The surface this binder has to cover mixes greasy and charged chemistry at close quarters. A tryptophan, a leucine and several small residues form a nonpolar patch on the target's helices. Beside it runs a strand whose side chains alternate between nonpolar and charged, and a nearby aspartate and arginine add opposite charges. A binder must bury the first kind of surface without leaving the second unpaired. The target is a SnoaL-like domain-containing protein from bacteria, and the binder is a 92-residue minibinder. Every structure and every outcome described here was computed; none was measured.

Target sequence: MSEASREIVLNAWKTFASHDAVQIEPVFTEDAEWLAPPGNATALALDCPSHMIGRTAIAGFLANDFGRLFVADVEVTFRGIHATDDLVVIEETMRSTLPGGGHYENDYCLVFELRDGLIHRVREYMDTSRAHRMVFGAGGI
Starting binder: MKEYKIVSVEPSPEDDSAEVTLELDDGSRVKATLSASSSSSSSSFVSLLREAAKEGRTVEVEIDDKGRIIMVFIEGDNGDLKVIFASADDDD

The two are predicted to dock like this:
Amino acid sequence: MSEASREIVLNAWKTFASHDAVQIEPVFTEDAEWLAPPGNATALALDCPSHMIGRTAIAGFLANDFGRLFVADVEVTFRGIHATDDLVVIEETMRSTLPGGGHYENDYCLVFELRDGLIHRVREYMDTSRAHRMVFGAGGI
Amino acid sequence: MKEYKIVSVEPSPEDDSAEVTLELDDGSRVKATLSASSSSSSSSFVSLLREAAKEGRTVEVEIDDKGRIIMVFIEGDNGDLKVIFASADDDD
């Protein structure tokens, strides 16, 4: 069963890369939530909430808002994928180009809670200090 | 998403993109494009693909309808699973 939950989350990542909310929405429960650190640099730079409620808000962010900050050269490296039957933890490094040409690189830990084969909750953790330095510091936006 | 062996990775002389030749298990070959990048992440991706080619490793690749590689599942040097995808917001 843990291999199935892992596959659900990896397939969801494929839809995130589509930048198409219609393709993204079905991987989440209708009332899914995405919880990122309050006041994190991404949310501040995009003027988006750090706590997204409902799959429409989540898919809209992933399809339409994410690329306004991470404008080019997006690369995600999964450093660890740890799965149980209803929980998947991804340790990852994300790299990208910011507006103005600056380099973004940061480390994340994402906890995916599954319900009925769909993502019900994402708890996002990151190096918030590094994110603020890279987004708002020298060479940032 | 399909499984392939990587036959070659050839940098483009016109830009930073690369042409990747992939081989299906029936021996047929497909050419795909790895999009250009101004960051160092593109060259590390090319290096990983070339290492996989030298070792004869099978990789999973997603290719869009324009022939561009949008996702690759490949094991990195330290055993990490590297999932790499192209930037999707440009019209190029």
């Amino acid at each position: 069963m843990s291999e199935a939950s892992r596959e659900i989350v990896l397939n969801a990542w494929k839809t995130f890369a589509s930048h198409d909310a219609v393709q993204i929405e079905p991987v989440f429960t209708e009332d899914a939530e995405w919880l990122a650190p309050p006041g994190n640099a991404t949310a501040l730079a995009l003027d988006c909430p750090s706590h997204m409620i409902g799959r429409t808000a989540i898919a809209g962010f992933l399809a339409n808002d994410f690329g306004r900050l991470f404008v080019a050269d997006v690369e995600v490296t999964f450093r660890g994928i740890h799965a149980t039957d209803d929980l998947v933890v991804i340790e990852e490094t994300m790299r990208s180009t910011l507006p103005g040409g600056g380099h973004y690189e940061n480390d994340y830990c994402l906890v995916f809670e599954l319900r009925d084969g769909l993502i019900h909750r994402v708890r996002e953790y990151m190096d918030t200090s590094r994110a603020h330095r890279m987004v708002f510091g020298a060479g940032g936006i | 998403m399909k499984e392939y062996k990587i036959v070659s990775v050839e940098p483009s002389p016109e830009d930073d993109s690369a042409e990747v030749t992939l081989e299906l298990d029936d021996g047929s070959r497909v050419k795909a494009t790895l999009s250009a990048s101004s960051s160092s992440s593109s060259s590390s991706f090319v290096s990983l693909l070339r290492e996989a080619a030298k070792e004869g490793r099978t990789v999973e690749v997603e290719i869009d309808d324009k022939g561009r590689i949008i996702m690759v599942f490949i094991e990195g040097d330290n055993g990490d699973l590297k999932v790499i995808f192209a930037s999707a917001d440009d019209d190029d």

In the starting model, the binder's strand from Asp80 to Phe85 lay along the target's strand. Leu81 paired backbone to backbone with the target's Phe78, Lys82 formed a salt bridge with Glu75, and Phe85 packed against Trp13, Ala17 and Val76. Met71 and Phe73 covered more of the target's helix, while Ser37 and Ser41 hydrogen-bonded to Asp73 and Glu75. This was the first reference. Each round altered the current reference, and its changes were kept only if the prediction improved.

## Round 1: F85M, A88Q, D90V

In the reference, Phe85 packed on the target's Trp13, Ala17 and Val76. Ala88 sat at the edge of His19, and Asp90 had no steady contact. With F85M, A88Q and D90V, the binder likely ranked alongside the reference, which stayed as it was. Met85 packed on Ala17 and Val74, Gln88 packed on His19, and Val90 still touched nothing. Methionine is also large and nonpolar, which may be why little was lost.

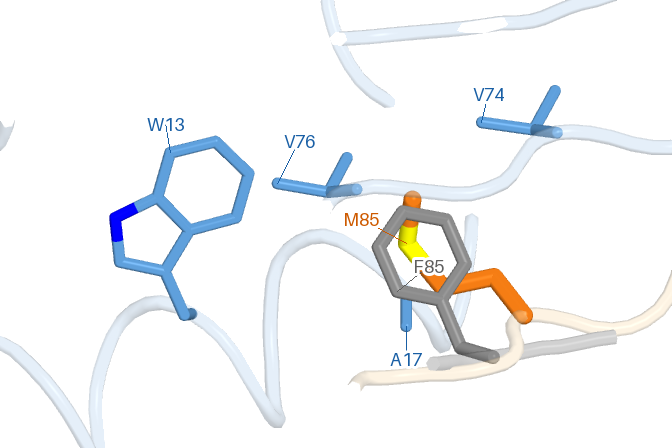
Close-up of F85M, with the old side chain in gray, the new one in orange, and the target's Trp13, Ala17, Val74 and Val76 in blue. These views use one predicted model apiece and draw its polar contacts as dashes; the text follows the consensus of the predictions, so the two can differ.

## Round 2: A36R, S38T, F73M

Phe73 packed on the target's Leu10. Ala36 and Ser38, in a loop, only grazed Asp73, and Ser38 also came near Thr97. Together, A36R, S38T and F73M were predicted to leave binding to the target about unchanged, so the reference stood. Met73 still covered Leu10, plausibly because it too is nonpolar and bulky. Arg36 and Thr38 made no steady contact.

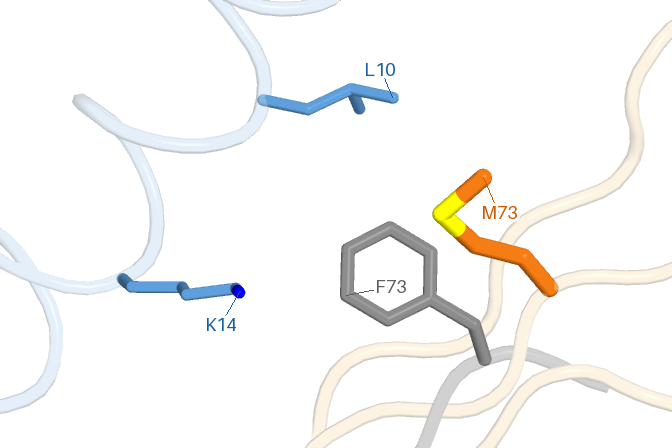
Close-up of F73M, with the target's Leu10 and Lys14.

## Round 3: F85S, A88K

These changes fell at two positions already seen: Phe85, against the target's Trp13, Ala17 and Val76, and Ala88, near His19. Given F85S and A88K, the model would expect binding that was essentially unaltered, and the reference was kept. The binder shifted on the target. Ser85 kept only a backbone-to-backbone hydrogen bond with Val74, while Lys88 packed on His19. Elsewhere, Ser44 gained a hydrogen bond to Glu75 and Glu60 a salt bridge with Lys14. These polar gains may have offset the lost aromatic packing.

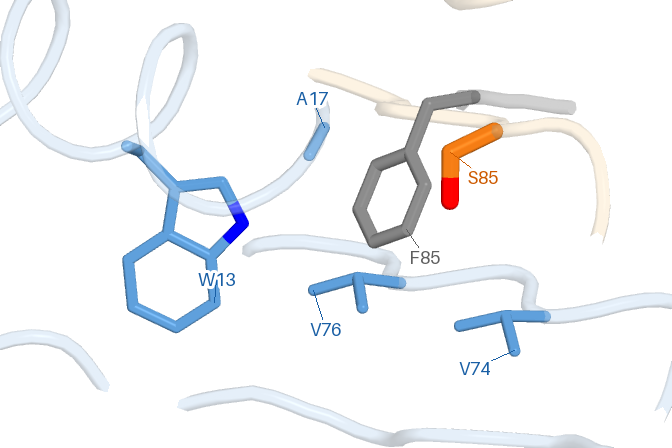
Close-up of F85S, with the target's Trp13, Ala17, Val74 and Val76.

## Round 4: D80G, I84V, D90R

Asp80 lay against the target's Arg79, Ile84 came near Glu75 and Val76, and Asp90 touched nothing steadily. The computed annotation for D80G, I84V and D90R together was affinity-reducing, and the reference stayed. The model gave no placement it could trust, so the new contacts cannot be read. Losing a negative charge beside Arg79 may have contributed, but the three changes were not separated.

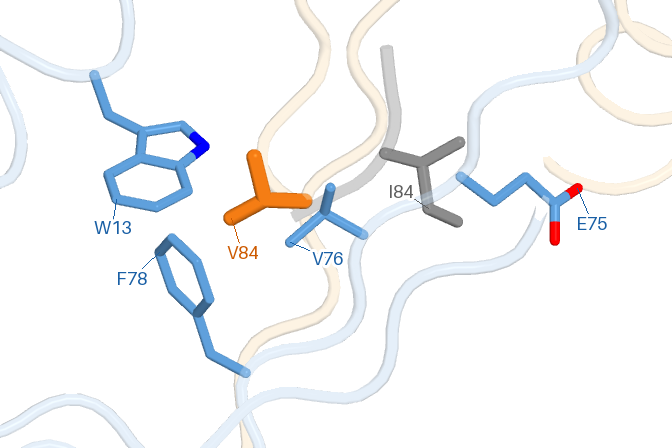
Close-up of I84V, with the target's Trp13, Glu75, Val76 and Phe78.

## Round 5: A88P, D89S

Both residues sit in the loop near the binder's end, where Ala88 skirted the target's His19 and Asp89 skirted Gly67. Computationally, the binder carrying A88P and D89S bound comparably to the reference, which was retained. Neither new residue held a steady contact, though Leu81 now packed on Phe78. Since the old side chains had contributed little contact, there was probably little to lose.

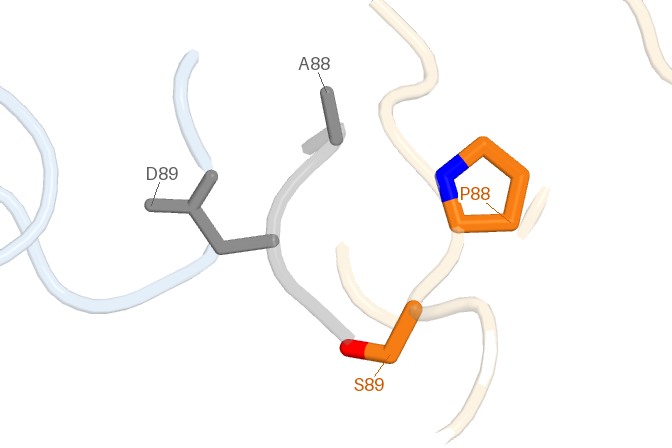
Close-up of A88P and D89S, with the old binder laid onto the new pose and no target residue close enough to be drawn.

## Round 6: M71F, A88P

Met71 packed on the target's Trp13 and Lys14, and Ala88 again sat near His19. With M71F and A88P, the binder likely ranked level with the reference, so neither change was carried forward. The pose shifted: Phe71 packed on Lys14 and Ala17, and Pro88 made no steady contact. Phe85 gained a backbone-to-backbone hydrogen bond with Val74. Phenylalanine, like methionine, offers a large nonpolar surface, which may explain the even result.

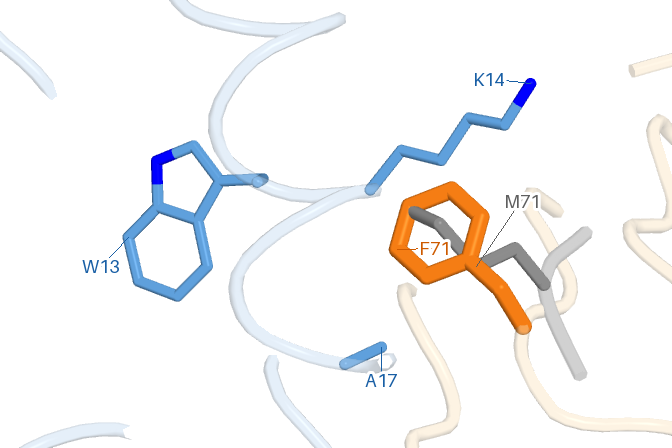
Close-up of M71F, with the target's Trp13, Lys14 and Ala17.

## Round 7: M1Y, M71Q, D90E

Met1 packed on the target's Lys14, Met71 on Trp13 and Lys14, and Asp90 on nothing. The combination of M1Y, M71Q and D90E was predicted to weaken binding to the target, and the reference stayed. With no dependable placement, the contacts offer no explanation. One possibility is that glutamine, being polar, suits the neighborhood of Trp13 less well than methionine.

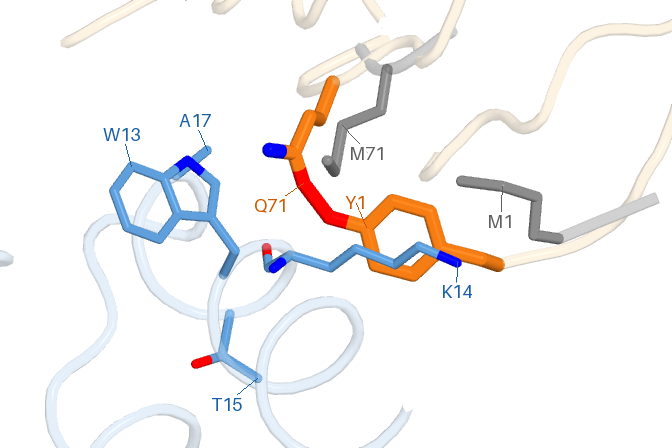
Close-up of M71Q and M1Y, with the target's Trp13, Lys14, Thr15 and Ala17.

## Round 8: S41Q, D80R, S87L

Ser41 hydrogen-bonded to the target's Glu75, Asp80 packed on Arg79, and Ser87 packed on Ala72. Given S41Q, D80R and S87L, the model would expect diminished binding, and the reference was unchanged. Again no reliable pose emerged. D80R would put a positive charge where a negative one had faced Arg79, a likely source of repulsion, though the other two changes may also have mattered.

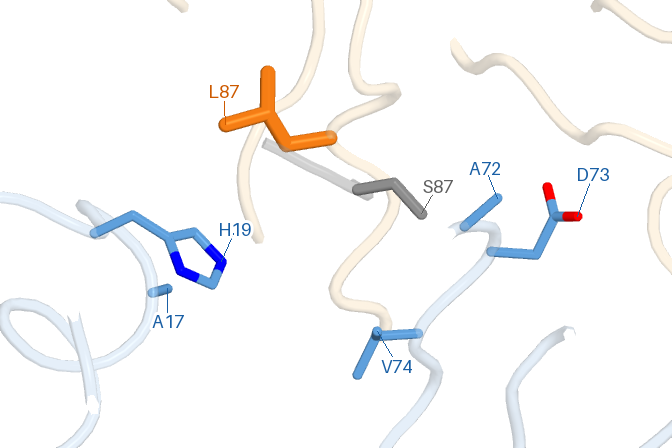
Close-up of S87L, with the target's Ala17, His19, Ala72, Asp73 and Val74.

## Round 9: S40E, V83L

Ser40 had no steady contact, while Val83 packed on the target's Phe78. The computed annotation for S40E with V83L was strongly affinity-enhancing, and both changes entered the reference. The pose shifted. Leu83 packed on Trp13, Lys14 and Phe78 and paired backbone to backbone with Val76. Glu60 formed a salt bridge with Lys14, while Phe85 lost its packing on Trp13 and Val76. Leucine's larger nonpolar side chain probably helped; Glu40 touched nothing, but its share was not isolated.

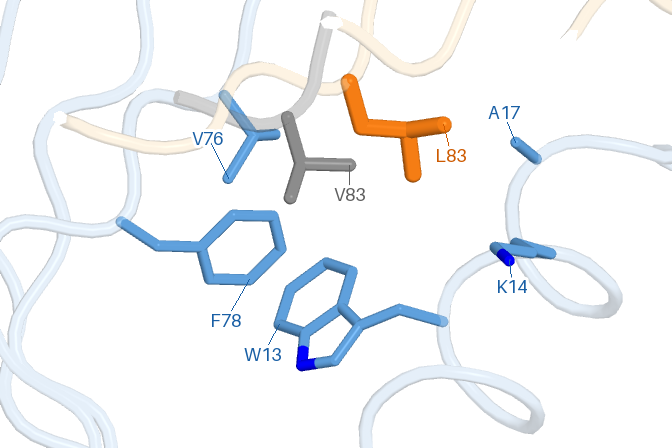
Close-up of V83L, with the target's Trp13, Lys14, Ala17, Val76 and Phe78.

## Round 10: S41E, I70Q, A88P

In the new reference, Ser41 only brushed the target's Asp73 and Thr97, Ile70 touched nothing, and Ala88 sat near His19. Computationally, the binder carrying S41E, I70Q and A88P bound far more favorably than the reference, and all three changes were carried forward. Glu41 formed a salt bridge with Arg95, a natural pairing of opposite charges, despite lying close to the like-charged Asp73. Pro88 packed on His19, Phe45 packed on Asp73, and Ser37 gained a hydrogen bond to Thr97. Gln70 made no steady contact. The gain belongs to the set, not to any one member.

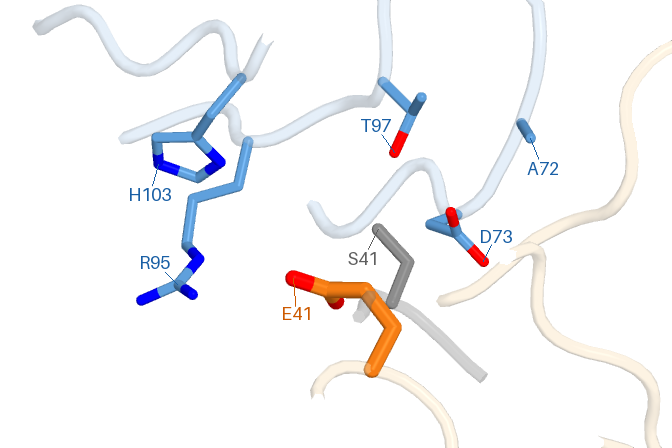
Close-up of S41E, with the target's Ala72, Asp73, Arg95, Thr97 and His103.

## Round 11: F45M, K82R

Phe45 packed on the target's Asp73. Lys82 formed a salt bridge with Glu75 and both hydrogen-bonded to and packed on Thr77. With F45M and K82R, the binder likely ranked far below the reference, which was kept. Met45 lost its contact with Asp73. Arg82 preserved the salt bridge, as its positive charge would allow, but not the contacts with Thr77. The salt bridge from Glu41 to Arg95 also disappeared, so matching charge alone was apparently not enough.

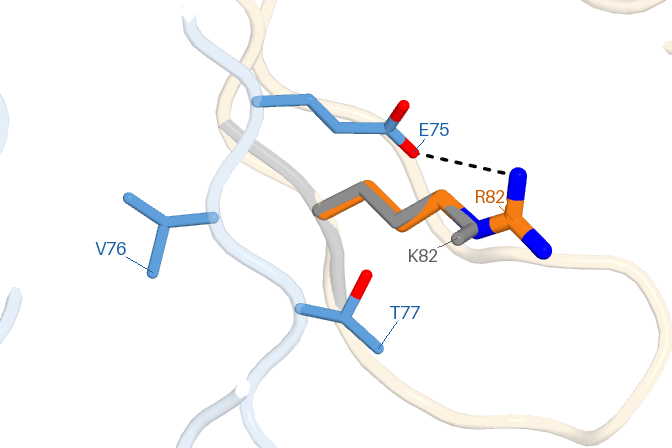
Close-up of K82R, with the target's Glu75, Val76 and Thr77.

## Round 12: D16A, A36E

Asp16 had no steady contact, and Ala36 sat near the target's Asp73. Together, D16A and A36E were predicted to weaken binding greatly, and the reference stood. Neither new residue held a contact, while Ser37 lost its hydrogen bond to Thr97 and Phe45 its packing on Asp73. A new negative charge near Asp73 may have been unwelcome, though D16A cannot be excluded as a cause.

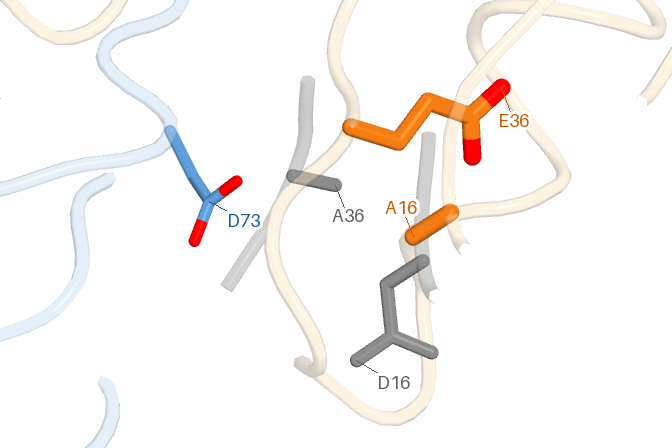
Close-up of A36E and D16A, with the target's Asp73.

## Round 13: L81S, K82S

Leu81 packed on the target's Phe78 and paired with its backbone. Lys82 held Glu75 by a salt bridge and Thr77 by a hydrogen bond and packing. Given L81S and K82S, the model would expect much poorer binding, and the reference stayed. Ser81 kept both kinds of contact with Phe78, but Ser82 was left with only glancing ones. Serine carries no charge to pair with Glu75, a likely part of the loss. The salt bridge between Glu41 and Arg95 went too.

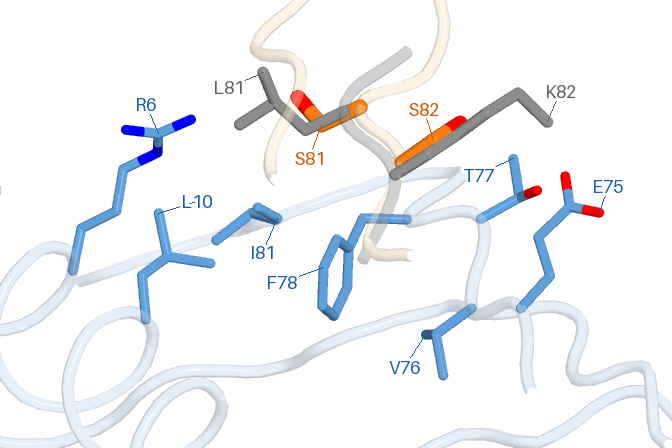
Close-up of L81S and K82S, with the target's Arg6, Leu10, Glu75, Val76, Thr77, Phe78 and Ile81.

## Round 14: M71T, L83I

Met71 packed on the target's Lys14, Ala17 and Ser18. Leu83 packed on Trp13 and Ala17 and paired with the backbone of Val76. The computed annotation for M71T with L83I was affinity-reducing, so the reference was retained. Thr71 reached only Ala17, as might be expected of a smaller side chain. Ile83 kept Trp13 and the backbone pairing but exchanged Ala17 for Phe78. Phe85 also lost His19 and Phe66.

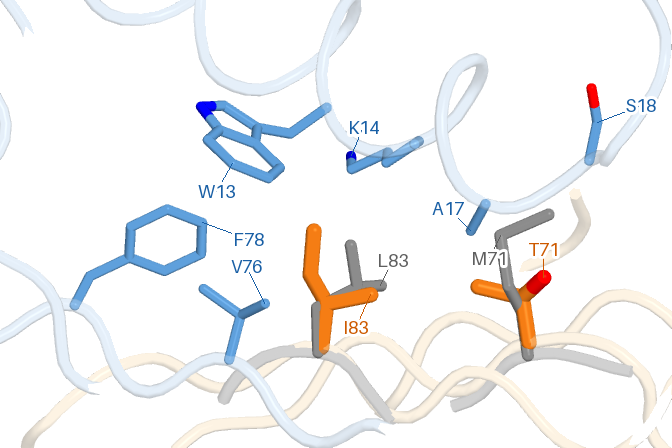
Close-up of L83I and M71T, with the target's Trp13, Lys14, Ala17, Ser18, Val76 and Phe78.

## Round 15: F45L, D92N

Phe45 packed on the target's Asp73, and Asp92 had no steady contact. Computationally, the binder carrying F45L and D92N bound far less favorably than the reference, which remained. Leu45 no longer touched Asp73, and Asn92 touched nothing. Ser37 lost its hydrogen bonds to Asp73, through its backbone, and to Thr97, and Glu41 lost its salt bridge with Arg95. Leucine is nonpolar but lacks an aromatic ring, which may matter here.

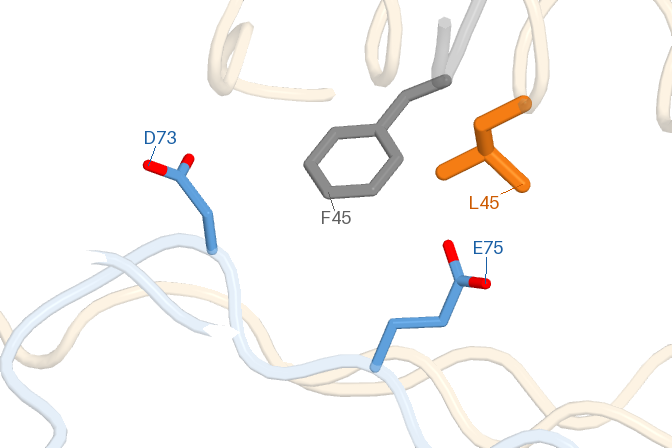
Close-up of F45L, with the target's Asp73 and Glu75.

## Round 16: E60D, D64R, F85I

Glu60 formed a salt bridge with the target's Lys14, and Asp64 had no steady contact. Phe85 now packed on Ala17, His19, Phe66 and Val74, and paired with the backbone of Val74. With E60D, D64R and F85I, the binder likely ranked far below the reference, which was kept. Asp60 held its salt bridge, and Arg64 touched nothing. Ile85 kept Ala17, Val74 and the backbone pairing but lost His19 and Phe66, perhaps because it is smaller than phenylalanine.

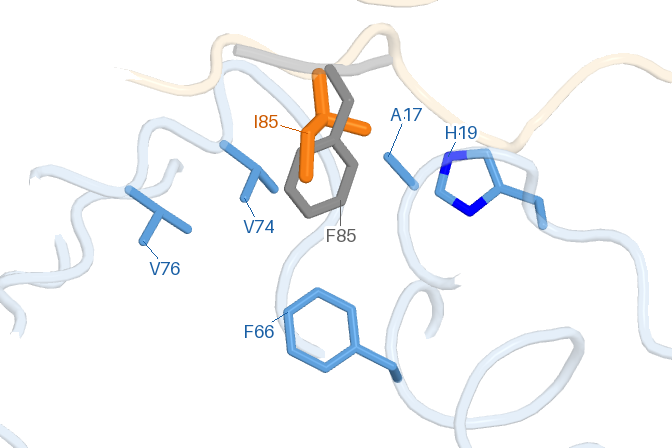
Close-up of F85I, with the target's Ala17, His19, Phe66, Val74 and Val76.

## Round 17: S37A, P88M

Ser37 hydrogen-bonded to the target's Asp73 through both backbone and side chain, and to Thr97. Pro88 packed on His19. Together, S37A and P88M were predicted to weaken binding, and the reference stayed. Ala37 kept the backbone hydrogen bond but, having no hydroxyl, could not replace the side chain's. Met88 left His19 for Asn64 and Gly67.

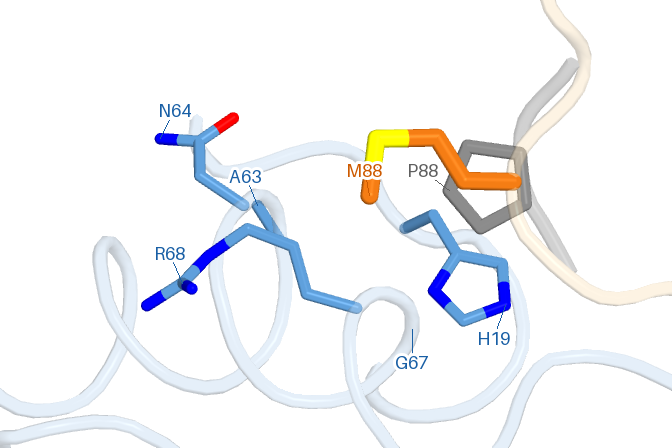
Close-up of P88M, with the target's His19, Ala63, Asn64, Gly67 and Arg68.

## Round 18: K31T, L83V

Lys31 had no steady contact, and Leu83 packed on the target's Trp13 and Ala17 while pairing with the backbone of Val76. Given K31T and L83V, the model would expect far weaker binding, and the reference was unchanged. No trustworthy placement came out, so the contacts cannot settle the cause. Valine's smaller nonpolar surface is a reasonable suspect.

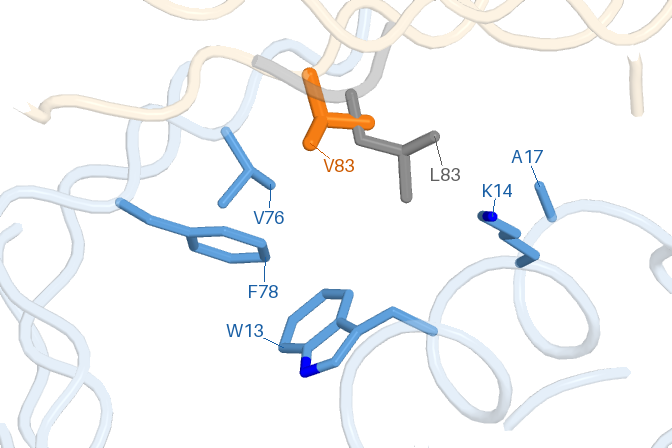
Close-up of L83V, with the target's Trp13, Lys14, Ala17, Val76 and Phe78.

## The best design and what the target wants

The best design was the reference set in round 10. It carries S40E, S41E, I70Q, V83L and A88P, and is predicted to bind far better than the starting binder.

Final binder: MKEYKIVSVEPSPEDDSAEVTLELDDGSRVKATLSASSSEESSSFVSLLREAAKEGRTVEVEIDDKGRIQMVFIEGDNGDLKLIFASPDDDD

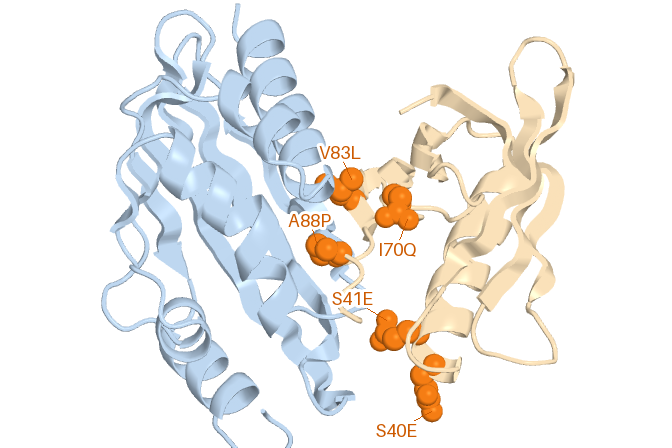
The whole final complex, with the target in pale blue, the binder in pale orange, and the side chains that differ from the start as orange spheres.

The predictions favor a nonpolar core flanked by matched charges. At position 83, leucine accompanied a large gain, while isoleucine and valine appeared in losing sets; a leucine facing the target's Trp13 and Ala17 is the best-supported choice. Position 71 seems to want a large nonpolar side chain: phenylalanine was tolerated, but sets with glutamine or threonine fared worse. Position 85 depends on context. Methionine and serine passed without cost in the first pose, but isoleucine came with a large loss once Phe85 had settled against His19 and Phe66.

Among the charged and polar positions, Lys82 is worth keeping for Glu75 and Thr77, since both arginine and serine sets fell far behind. Glu41 suits Arg95, and Asp80 suits Arg79. Ser37 serves Asp73 and Thr97, and Phe45 should probably stay aromatic beside Asp73. Proline at 88 looks useful only where it meets His19, as it made no difference in the first pose.

What to avoid, then, is a shrunken or polar side chain against the helix patch, a positive charge at position 80, and an added negative charge at position 36. Every round combined changes, so these are leanings rather than proofs, and the contacts of residues that touch nothing, such as Glu40 and Gln70, cannot show whether they help.